User: The target is the MmyB-like transcription regulator ligand binding domain-containing protein from Actinomycetes.

Target sequence: MLLDHAFDMLAWKPEMSRLLLDFDTVPDAPRNVMALCLLTPRFRDFYLDRERIMRIAVADLRAAWAAHPADAALAGLVRDLSRSPEFTRLWDLRDVRVNGRGRKPLRHPGVGQLAVDYEVLNPLQKPGLRLVVYPAADAASQSALDESARSLPAVPADGDLGETAGGAVQQRGRGAA

Starting binder sequence: SNEFLKKYGFDEPLPETYEEFLEKVNEAFNKLIEELEKIKKKYPGDKKVKEYIIGKLLYFALQVGVHLSELRNKLANQ

Predicted complex (target, then binder):
Amino acid sequence: MLLDHAFDMLAWKPEMSRLLLDFDTVPDAPRNVMALCLLTPRFRDFYLDRERIMRIAVADLRAAWAAHPADAALAGLVRDLSRSPEFTRLWDLRDVRVNGRGRKPLRHPGVGQLAVDYEVLNPLQKPGLRLVVYPAADAASQSALDESARSLPAVPADGDLGETAGGAVQQRGRGAA
Amino acid sequence: SNEFLKKYGFDEPLPETYEEFLEKVNEAFNKLIEELEKIKKKYPGDKKVKEYIIGKLLYFALQVGVHLSELRNKLANQ
């Protein structure tokens, strides 16, 4: 999953749609991971360790907010989240954490209980860009996700463009550097 | 595939620790971003180039996830 500096969802693979939400079936859902987690009723019972996970998420938002003091998107996001008493309580802890890594035990509506490991990559060249990786935490969780792939519609996997098109373009692009 | 990550310096064998894995992944990611930025500069505003860049980033994330799962299985058997 690809996020910007304000946690807006820029792009994702079908695996992420199976884990979180198929936006084609819920077009009014916010395409922001903080708003999904904190404001969307479907995700209230999704996180089995909700207090810890939301505390880390809010701390990550505070770190991003502090790093971009004039950013209107982050200021707007904080304002929108402030209608949640849960958010306001966690925000008032004044915790700061960059990239809230860790295991997230989940209650998935289609699959049941599983766990994923949350990892975030930030490139040195674009430190606001977030590449989120959500591997299954164990073999049982992976099997549950693989079985769900046969029953849930997924966004078409156009992300393999890189293997075919990238090879030819990259060979010519190297010459230009 | 494994050839994709090899291009960015992420080769077998898998690292022995989670910290070493993240270091190698971050190095590979920075190389990928450098390459994609050169392409973006060459074709500013091109929609097909933007889709290509997004596709490469999402494919990189998928491959990292596969190798992370392999490392966890390796460590769990120790």
């Amino acid at each position: 999953m690809l996020l910007d500096h304000a946690f807006d969802m820029l792009a994702w693979k079908p695996e992420m749609s199976r884990l979180l939400l198929d936006f084609d079936t819920v077009p009014d859902a916010p395409r922001n991971v903080m708003a999904l987690c904190l404001l969307t009723p479907r995700f209230r019972d999704f996180y089995l360790d909700r207090e810890r996970i939301m505390r880390i998420a809010v701390a990550d938002l505070r770190a991003a907010w502090a790093a971009h003091p004039a950013d209107a998107a982050l200021a707007g996001l904080v304002r929108d989240l402030s209608r949640s008493p849960e958010f306001t309580r966690l925000w008032d802890l004044r915790d700061v954490r960059v990239n809230g890594r860790g295991r997230k035990p989940l209650r998935h509506p289609g699959v049941g209980q599983l766990a994923v490991d949350y990892e975030v990559l930030n490139p040195l060249q674009k430190p606001g860009l977030r590449l989120v990786v959500y591997p299954a935490a164990d073999a049982a969780s992976q099997s549950a996700l693989d079985e769900s792939a046969r029953s849930l519609p997924a966004v078409p996997a156009d992300g393999d463009l890189g293997e075919t098109a990238g090879g030819a373009v990259q060979q010519r692009g190297r010459g230009a550097a | 595939s494994n050839e994709f990550l090899k291009k960015y310096g992420f080769d077998e064998p898998l690292p022995e620790t989670y910290e070493e894995f993240l270091e190698k992944v971050n190095e590979a990611f920075n190389k990928l971003i450098e390459e994609l930025e050169k392409i973006k500069k060459k074709y500013p505003g091109d929609k097909k180039v933007k889709e290509y860049i997004i596709g490469k980033l999402l494919y990189f994330a998928l491959q990292v996830g596969v190798h992370l799962s392999e490392l966890r299985n390796k460590l769990a058997n120790q």

Advisor: Every structure and every change in binding described here is a computed prediction, with no measurement behind it.

User: What does K7E do to the starting binder?

Advisor: K7 sits in the binder's helix 1 and has no lasting contact with the target. Reversing its charge is predicted to be harmful, so the starting design remains the current lead. The variant cannot be placed reliably on the target, and the contacts do not explain why.

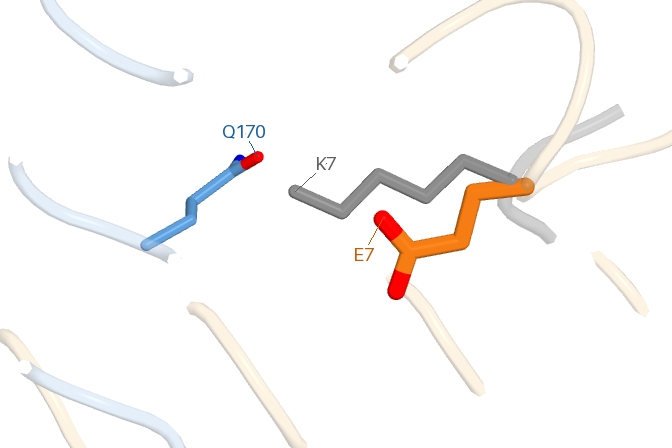
K7E near target Q170, with the variant overlaid on the earlier design's pose, the old side chain in gray, the new one in orange and the target in blue. Only one of the repeated predictions is pictured each time, with dashes for its possible hydrogen bonds; the description keeps to bonds found in a majority of the models.

User: What about N26Q?

Advisor: N26, in binder helix 2, only grazes target L121. The change is predicted to be helpful, and this variant becomes the current lead. Q26 forms a hydrogen bond to the backbone of target N122, while the binder shifts and its Y18 loses a hydrogen bond to target E119. Glutamine carries the same amide as asparagine on a longer arm, which probably lets it reach the target's backbone.

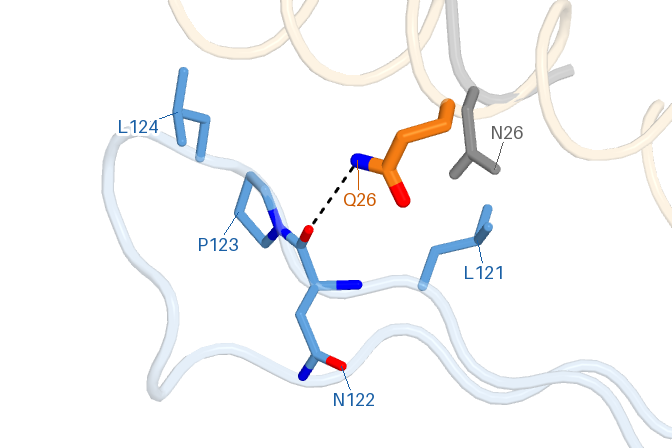
N26Q beside target L121, N122, P123 and L124.

User: How does F29Y/R72Y fare?

Advisor: F29, in binder helix 2, lies against target L121, N122, P123 and L131. R72, in binder helix 3, forms a salt bridge with target D117 and hydrogen bonds to the backbone of A136 and A137, though it is near the target's positive R103. Together the changes are predicted to be very harmful, and neither is kept. No dependable binding arrangement emerges. A hydroxyl at 29 may be costly to bury in a mostly nonpolar patch, and tyrosine at 72 cannot form the salt bridge, but the two effects cannot be separated here.

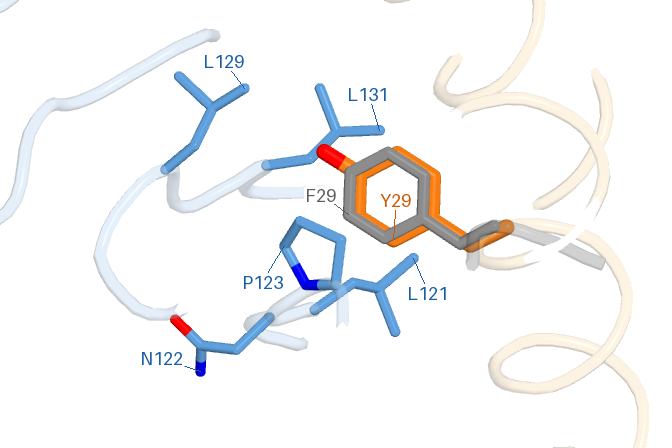
F29Y among target L121, N122, P123, L129 and L131.

User: And F29L?

Advisor: This replaces the same binder ring, which rests on target L121, N122, P123 and L131. Leucine is predicted to be helpful and joins N26Q in the current lead. L29 still meets target L121, P123 and L131, though no longer N122, and binder L58 gains contact with target L2. A smaller side chain that is still nonpolar may fit this patch more comfortably and let the neighboring helix settle.

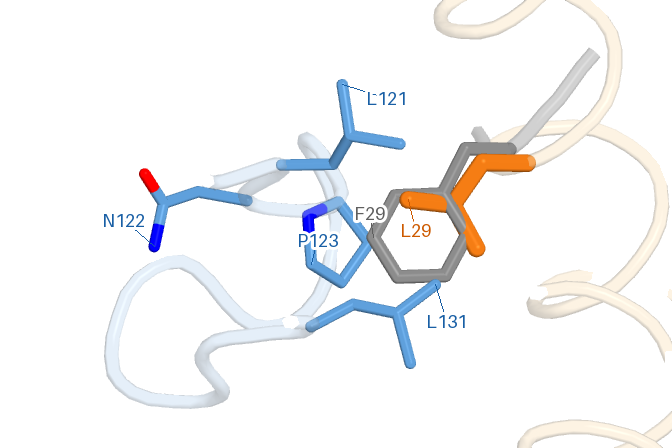
F29L with target L121, N122, P123 and L131.

User: What happens with I33V/A61G?

Advisor: I33, in binder helix 2, touches target P123 and Q125, and A61, in binder helix 3, touches target L131. The pair is predicted to be helpful, so both changes enter the current lead. V33 keeps the same partners, G61 only brushes target L131 and V133, and binder L29 loses contact with L131. Trimming these side chains might ease crowding, but the contacts offer no clear explanation, and neither change can be credited alone.

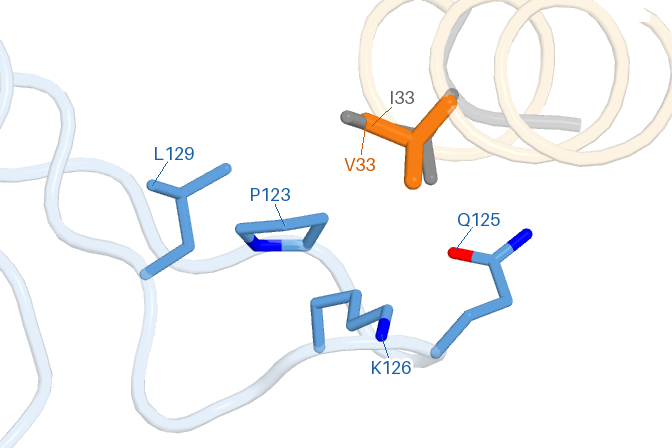
I33V near target P123, Q125, K126 and L129.

User: What is the prediction for G55D/G65A?

Advisor: Both glycines are in binder helix 3, where G55 has no consistent target partner and G65 lightly touches target V133 and P135. The variant is predicted to be harmless but no improvement, so the current lead stands. D55 forms a salt bridge with target K13, A65 rests against target P135, and binder S69 gains a hydrogen bond to the backbone of target A136. These additions bring no net gain, perhaps partly because the polar groups give up contact with water to pair.

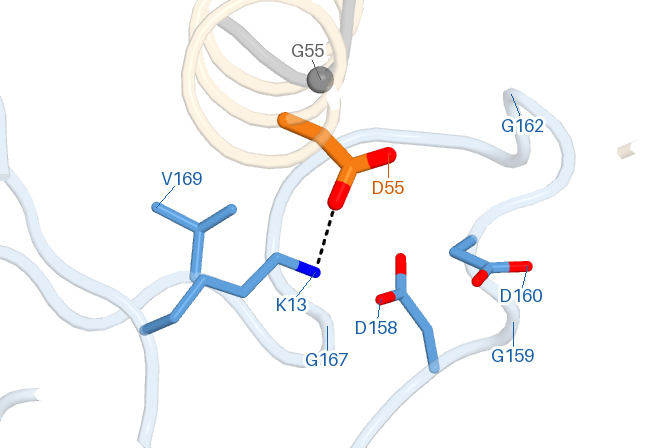
G55D with nearby target residues, including K13, D158, D160 and V169.

User: What does R72D do?

Advisor: In the current lead, binder R72 pairs with target D117, lies against A137 and hydrogen bonds to the backbone of A136 and A137. Aspartate here is predicted to be severely harmful, and arginine stays. D72 makes only glancing contact with target R103, D117 and P135. The binder shifts, gaining contacts from Y59, L62 and S69 to target A149, L145 and A136, respectively, while its E37 and V64 lose their close fit with target K126 and L121. The likely cause is that a short, negative side chain gives up arginine's bonds and faces a like charge at D117.

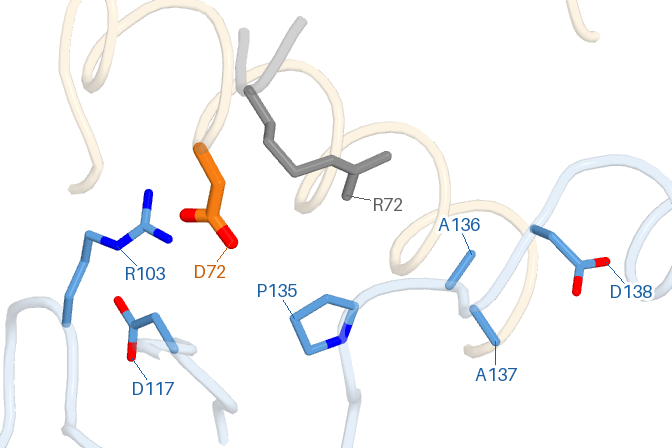
R72D among target R103, D117 and P135 through D138.

User: How about L22E?

Advisor: L22, in binder helix 2, leans on target E119. The change is predicted to be harmful and is dropped. E22 touches target R101 and E119 and forms a salt bridge with R101, but it also puts a negative charge close to E119. That repulsion, along with the loss of leucine's nonpolar surface, plausibly outweighs the new bridge.

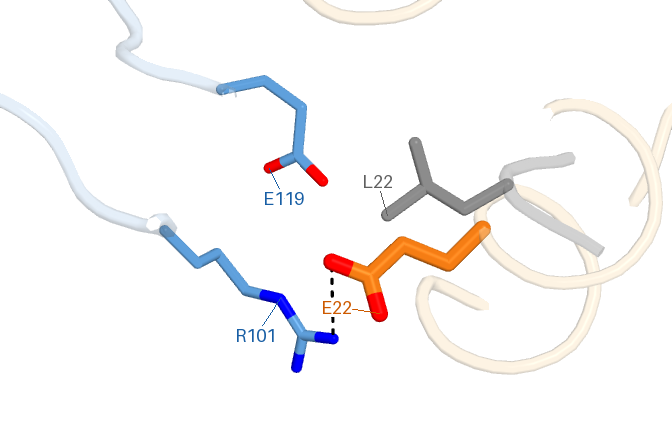
L22E with target R101 and E119.

User: What comes of E34K/L58Y?

Advisor: E34, in binder helix 2, hardly reaches target Q125, whereas L58, in binder helix 3, nestles among target M1, L2, A11, W12 and K13. This combination is predicted to be harmful, leaving the current lead unchanged. K34 remains at the fringe of Q125. Y58 keeps target A11, W12 and K13, adds V169 and hydrogen bonds to the backbone of W12 and K13, but leaves M1 and L2. The binder moves, its E19 pairing with target R101 and its V64 losing target L121. Tyrosine may be too bulky for leucine's niche, although a cost from E34K cannot be excluded.

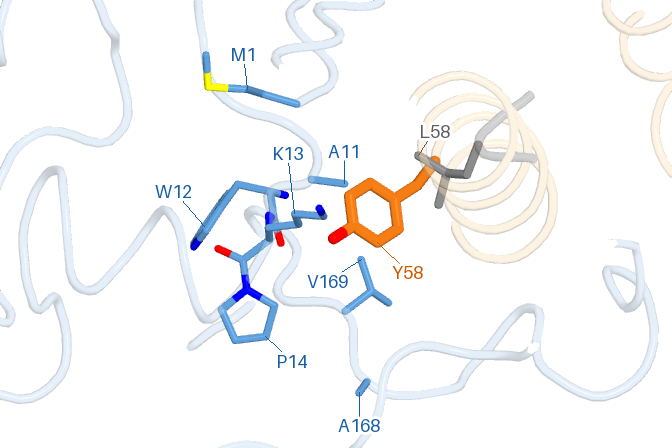
L58Y with target residues including M1, A11, W12, K13 and V169.

User: And R72K?

Advisor: Binder R72 holds the salt bridge to target D117 and the hydrogen bonds to the backbone of A136 and A137. Lysine is predicted to be harmless, with no advantage, so the current lead keeps arginine. K72 lies against D117 and preserves the bridge, but lacks the backbone bonds. Set beside R72D, this suggests that positive charge matters more here than those hydrogen bonds.

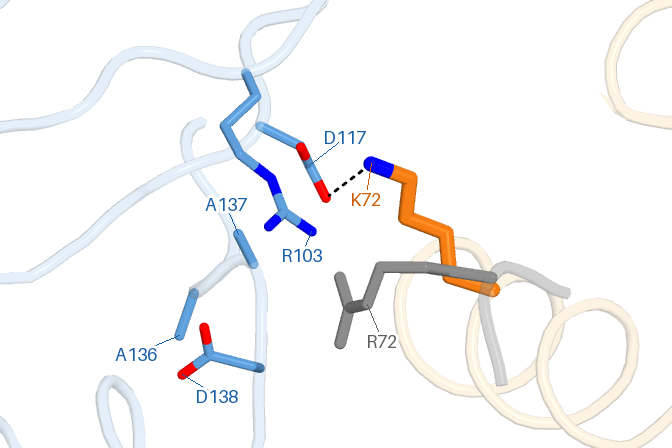
R72K near target R103, D117, A136, A137 and D138.

User: How does L29W/Y59F compare?

Advisor: Binder L29 sits on target L121 and P123, while Y59, in binder helix 3, just skims target K13. The variant is predicted to be highly harmful and is set aside. Its position on the target is too uncertain to assign contacts. Since leucine is favored over phenylalanine at 29, the still larger tryptophan may overcrowd the site, though Y59F could contribute too.

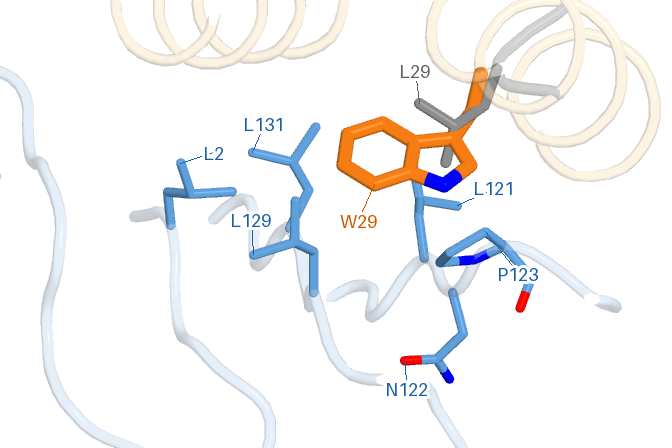
L29W among target L2, L121, N122, P123, L129 and L131.

User: What does G55D do by itself?

Advisor: Binder G55 has no stable contact with the target. Alone, the change is predicted to be neutral, and it is not adopted. D55 only grazes target K13, without the salt bridge seen in G55D/G65A, which suggests that this pairing is loose and contributes little.

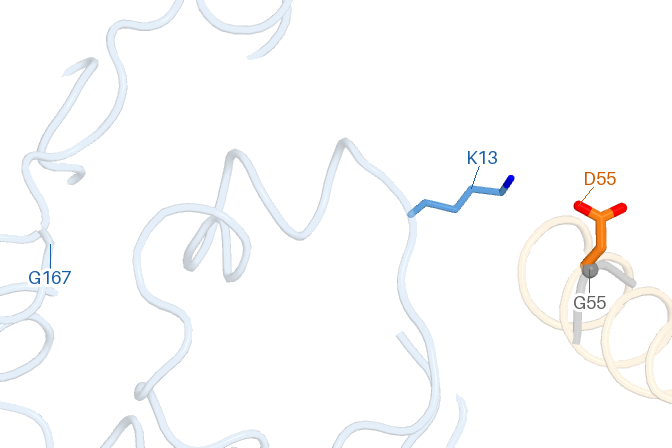
G55D with target K13 and G167.

User: What about N30D/E34A?

Advisor: N30, in binder helix 2, touches target L124 and hydrogen bonds to its backbone, while its own backbone bonds to target Q125. Binder E34 has only faint contact with Q125. These changes are predicted to be harmless, without improving on the current lead, and are not kept. D30 retains both interactions with L124 but loses the bond to Q125, A34 stays marginal, and binder V33 trades target Q125 for K126. Aspartate's similar shape and ability to accept a hydrogen bond probably let it stand in for asparagine.

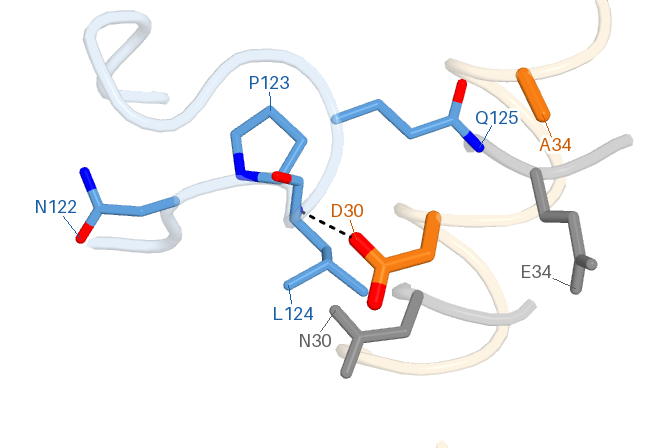
N30D/E34A beside target N122, P123, L124 and Q125.

User: What happens with L62D?

Advisor: L62, in binder helix 3, has no regular partner on the target. The swap is predicted to be neutral, so leucine remains. D62 reaches target K13 and forms a salt bridge with it. As at position 55, pairing with this lysine seems to earn little, possibly because water competes for both charges.

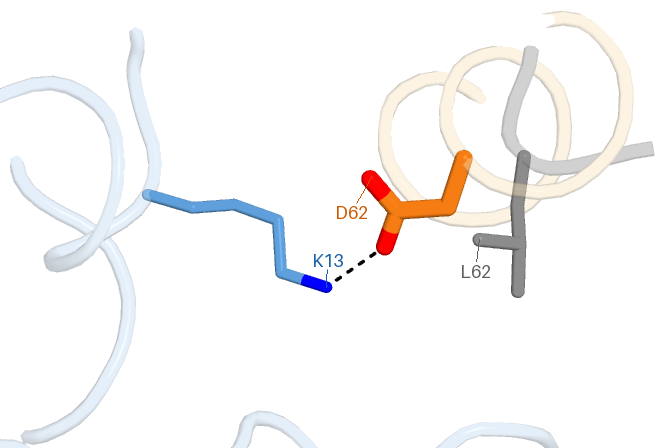
L62D next to target K13.

User: And G65A on its own?

Advisor: Binder G65 makes slight contact with target V133 and P135. Alanine is predicted to be harmless but offers no gain, and the current lead is retained. A65 rests on P135, the binder shifts, and its S69 again bonds to the backbone of target A136. There appears to be room for a methyl group, but the contacts do not explain why the additions bring no benefit.

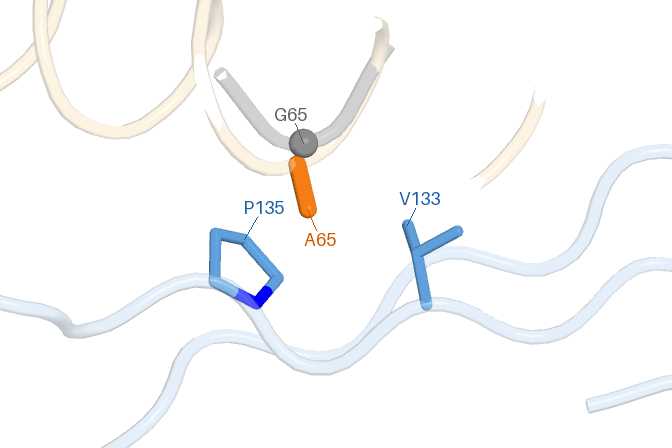
G65A with target V133 and P135.

User: Which design is best overall?

Advisor: It is N26Q/F29L/I33V/A61G, which is predicted to bind far better than the starting design and has a confidently modelled interface.

Its sequence is: SNEFLKKYGFDEPLPETYEEFLEKVQEALNKLVEELEKIKKKYPGDKKVKEYIIGKLLYFGLQVGVHLSELRNKLANQ

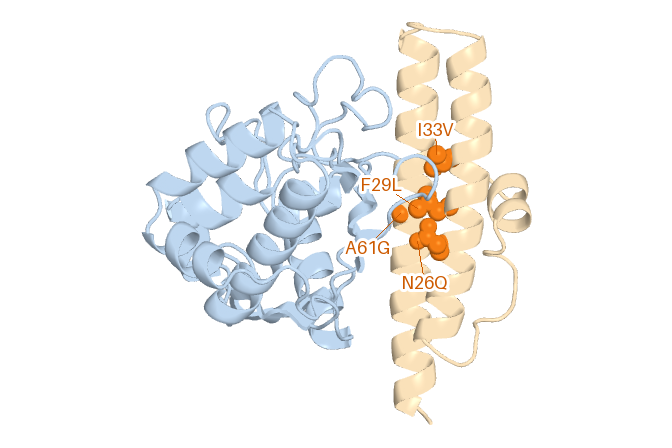
The whole final complex, with the target in pale blue, the binder in pale orange and the side chains that differ from the start as orange spheres.

User: What does this target want from a binder?

Advisor: The predictions favor a nonpolar face on binder helices 2 and 3, covering target L121, P123, L131 and V133. Binder V25, L29, V33, F60 and V64 supply it, while L57 and L58 cover the area around target L2, and L22 and L68 meet target E119. Modest size appears to suit this surface: leucine is preferred to phenylalanine at 29, and V33 with G61 is favored as a pair.

Around that face, the predictions favor binder glutamine at 26 to reach the backbone of target N122, and a positive residue, arginine or lysine, at 72 to pair with target D117. Asparagine or aspartate at binder position 30 keeps the hydrogen bond to target L124, and binder E37 pairs with target K126.

They disfavor acidic replacements at binder positions 7, 22 and especially 72. Tyrosine or tryptophan at 29 and tyrosine at 58 or 72 also look risky, though each appears only alongside another change. Extra salt bridges to target K13 bring no predicted gain, so the priority is a well-fitted nonpolar face, a hydrogen bond to the N122 backbone and a positive charge facing D117.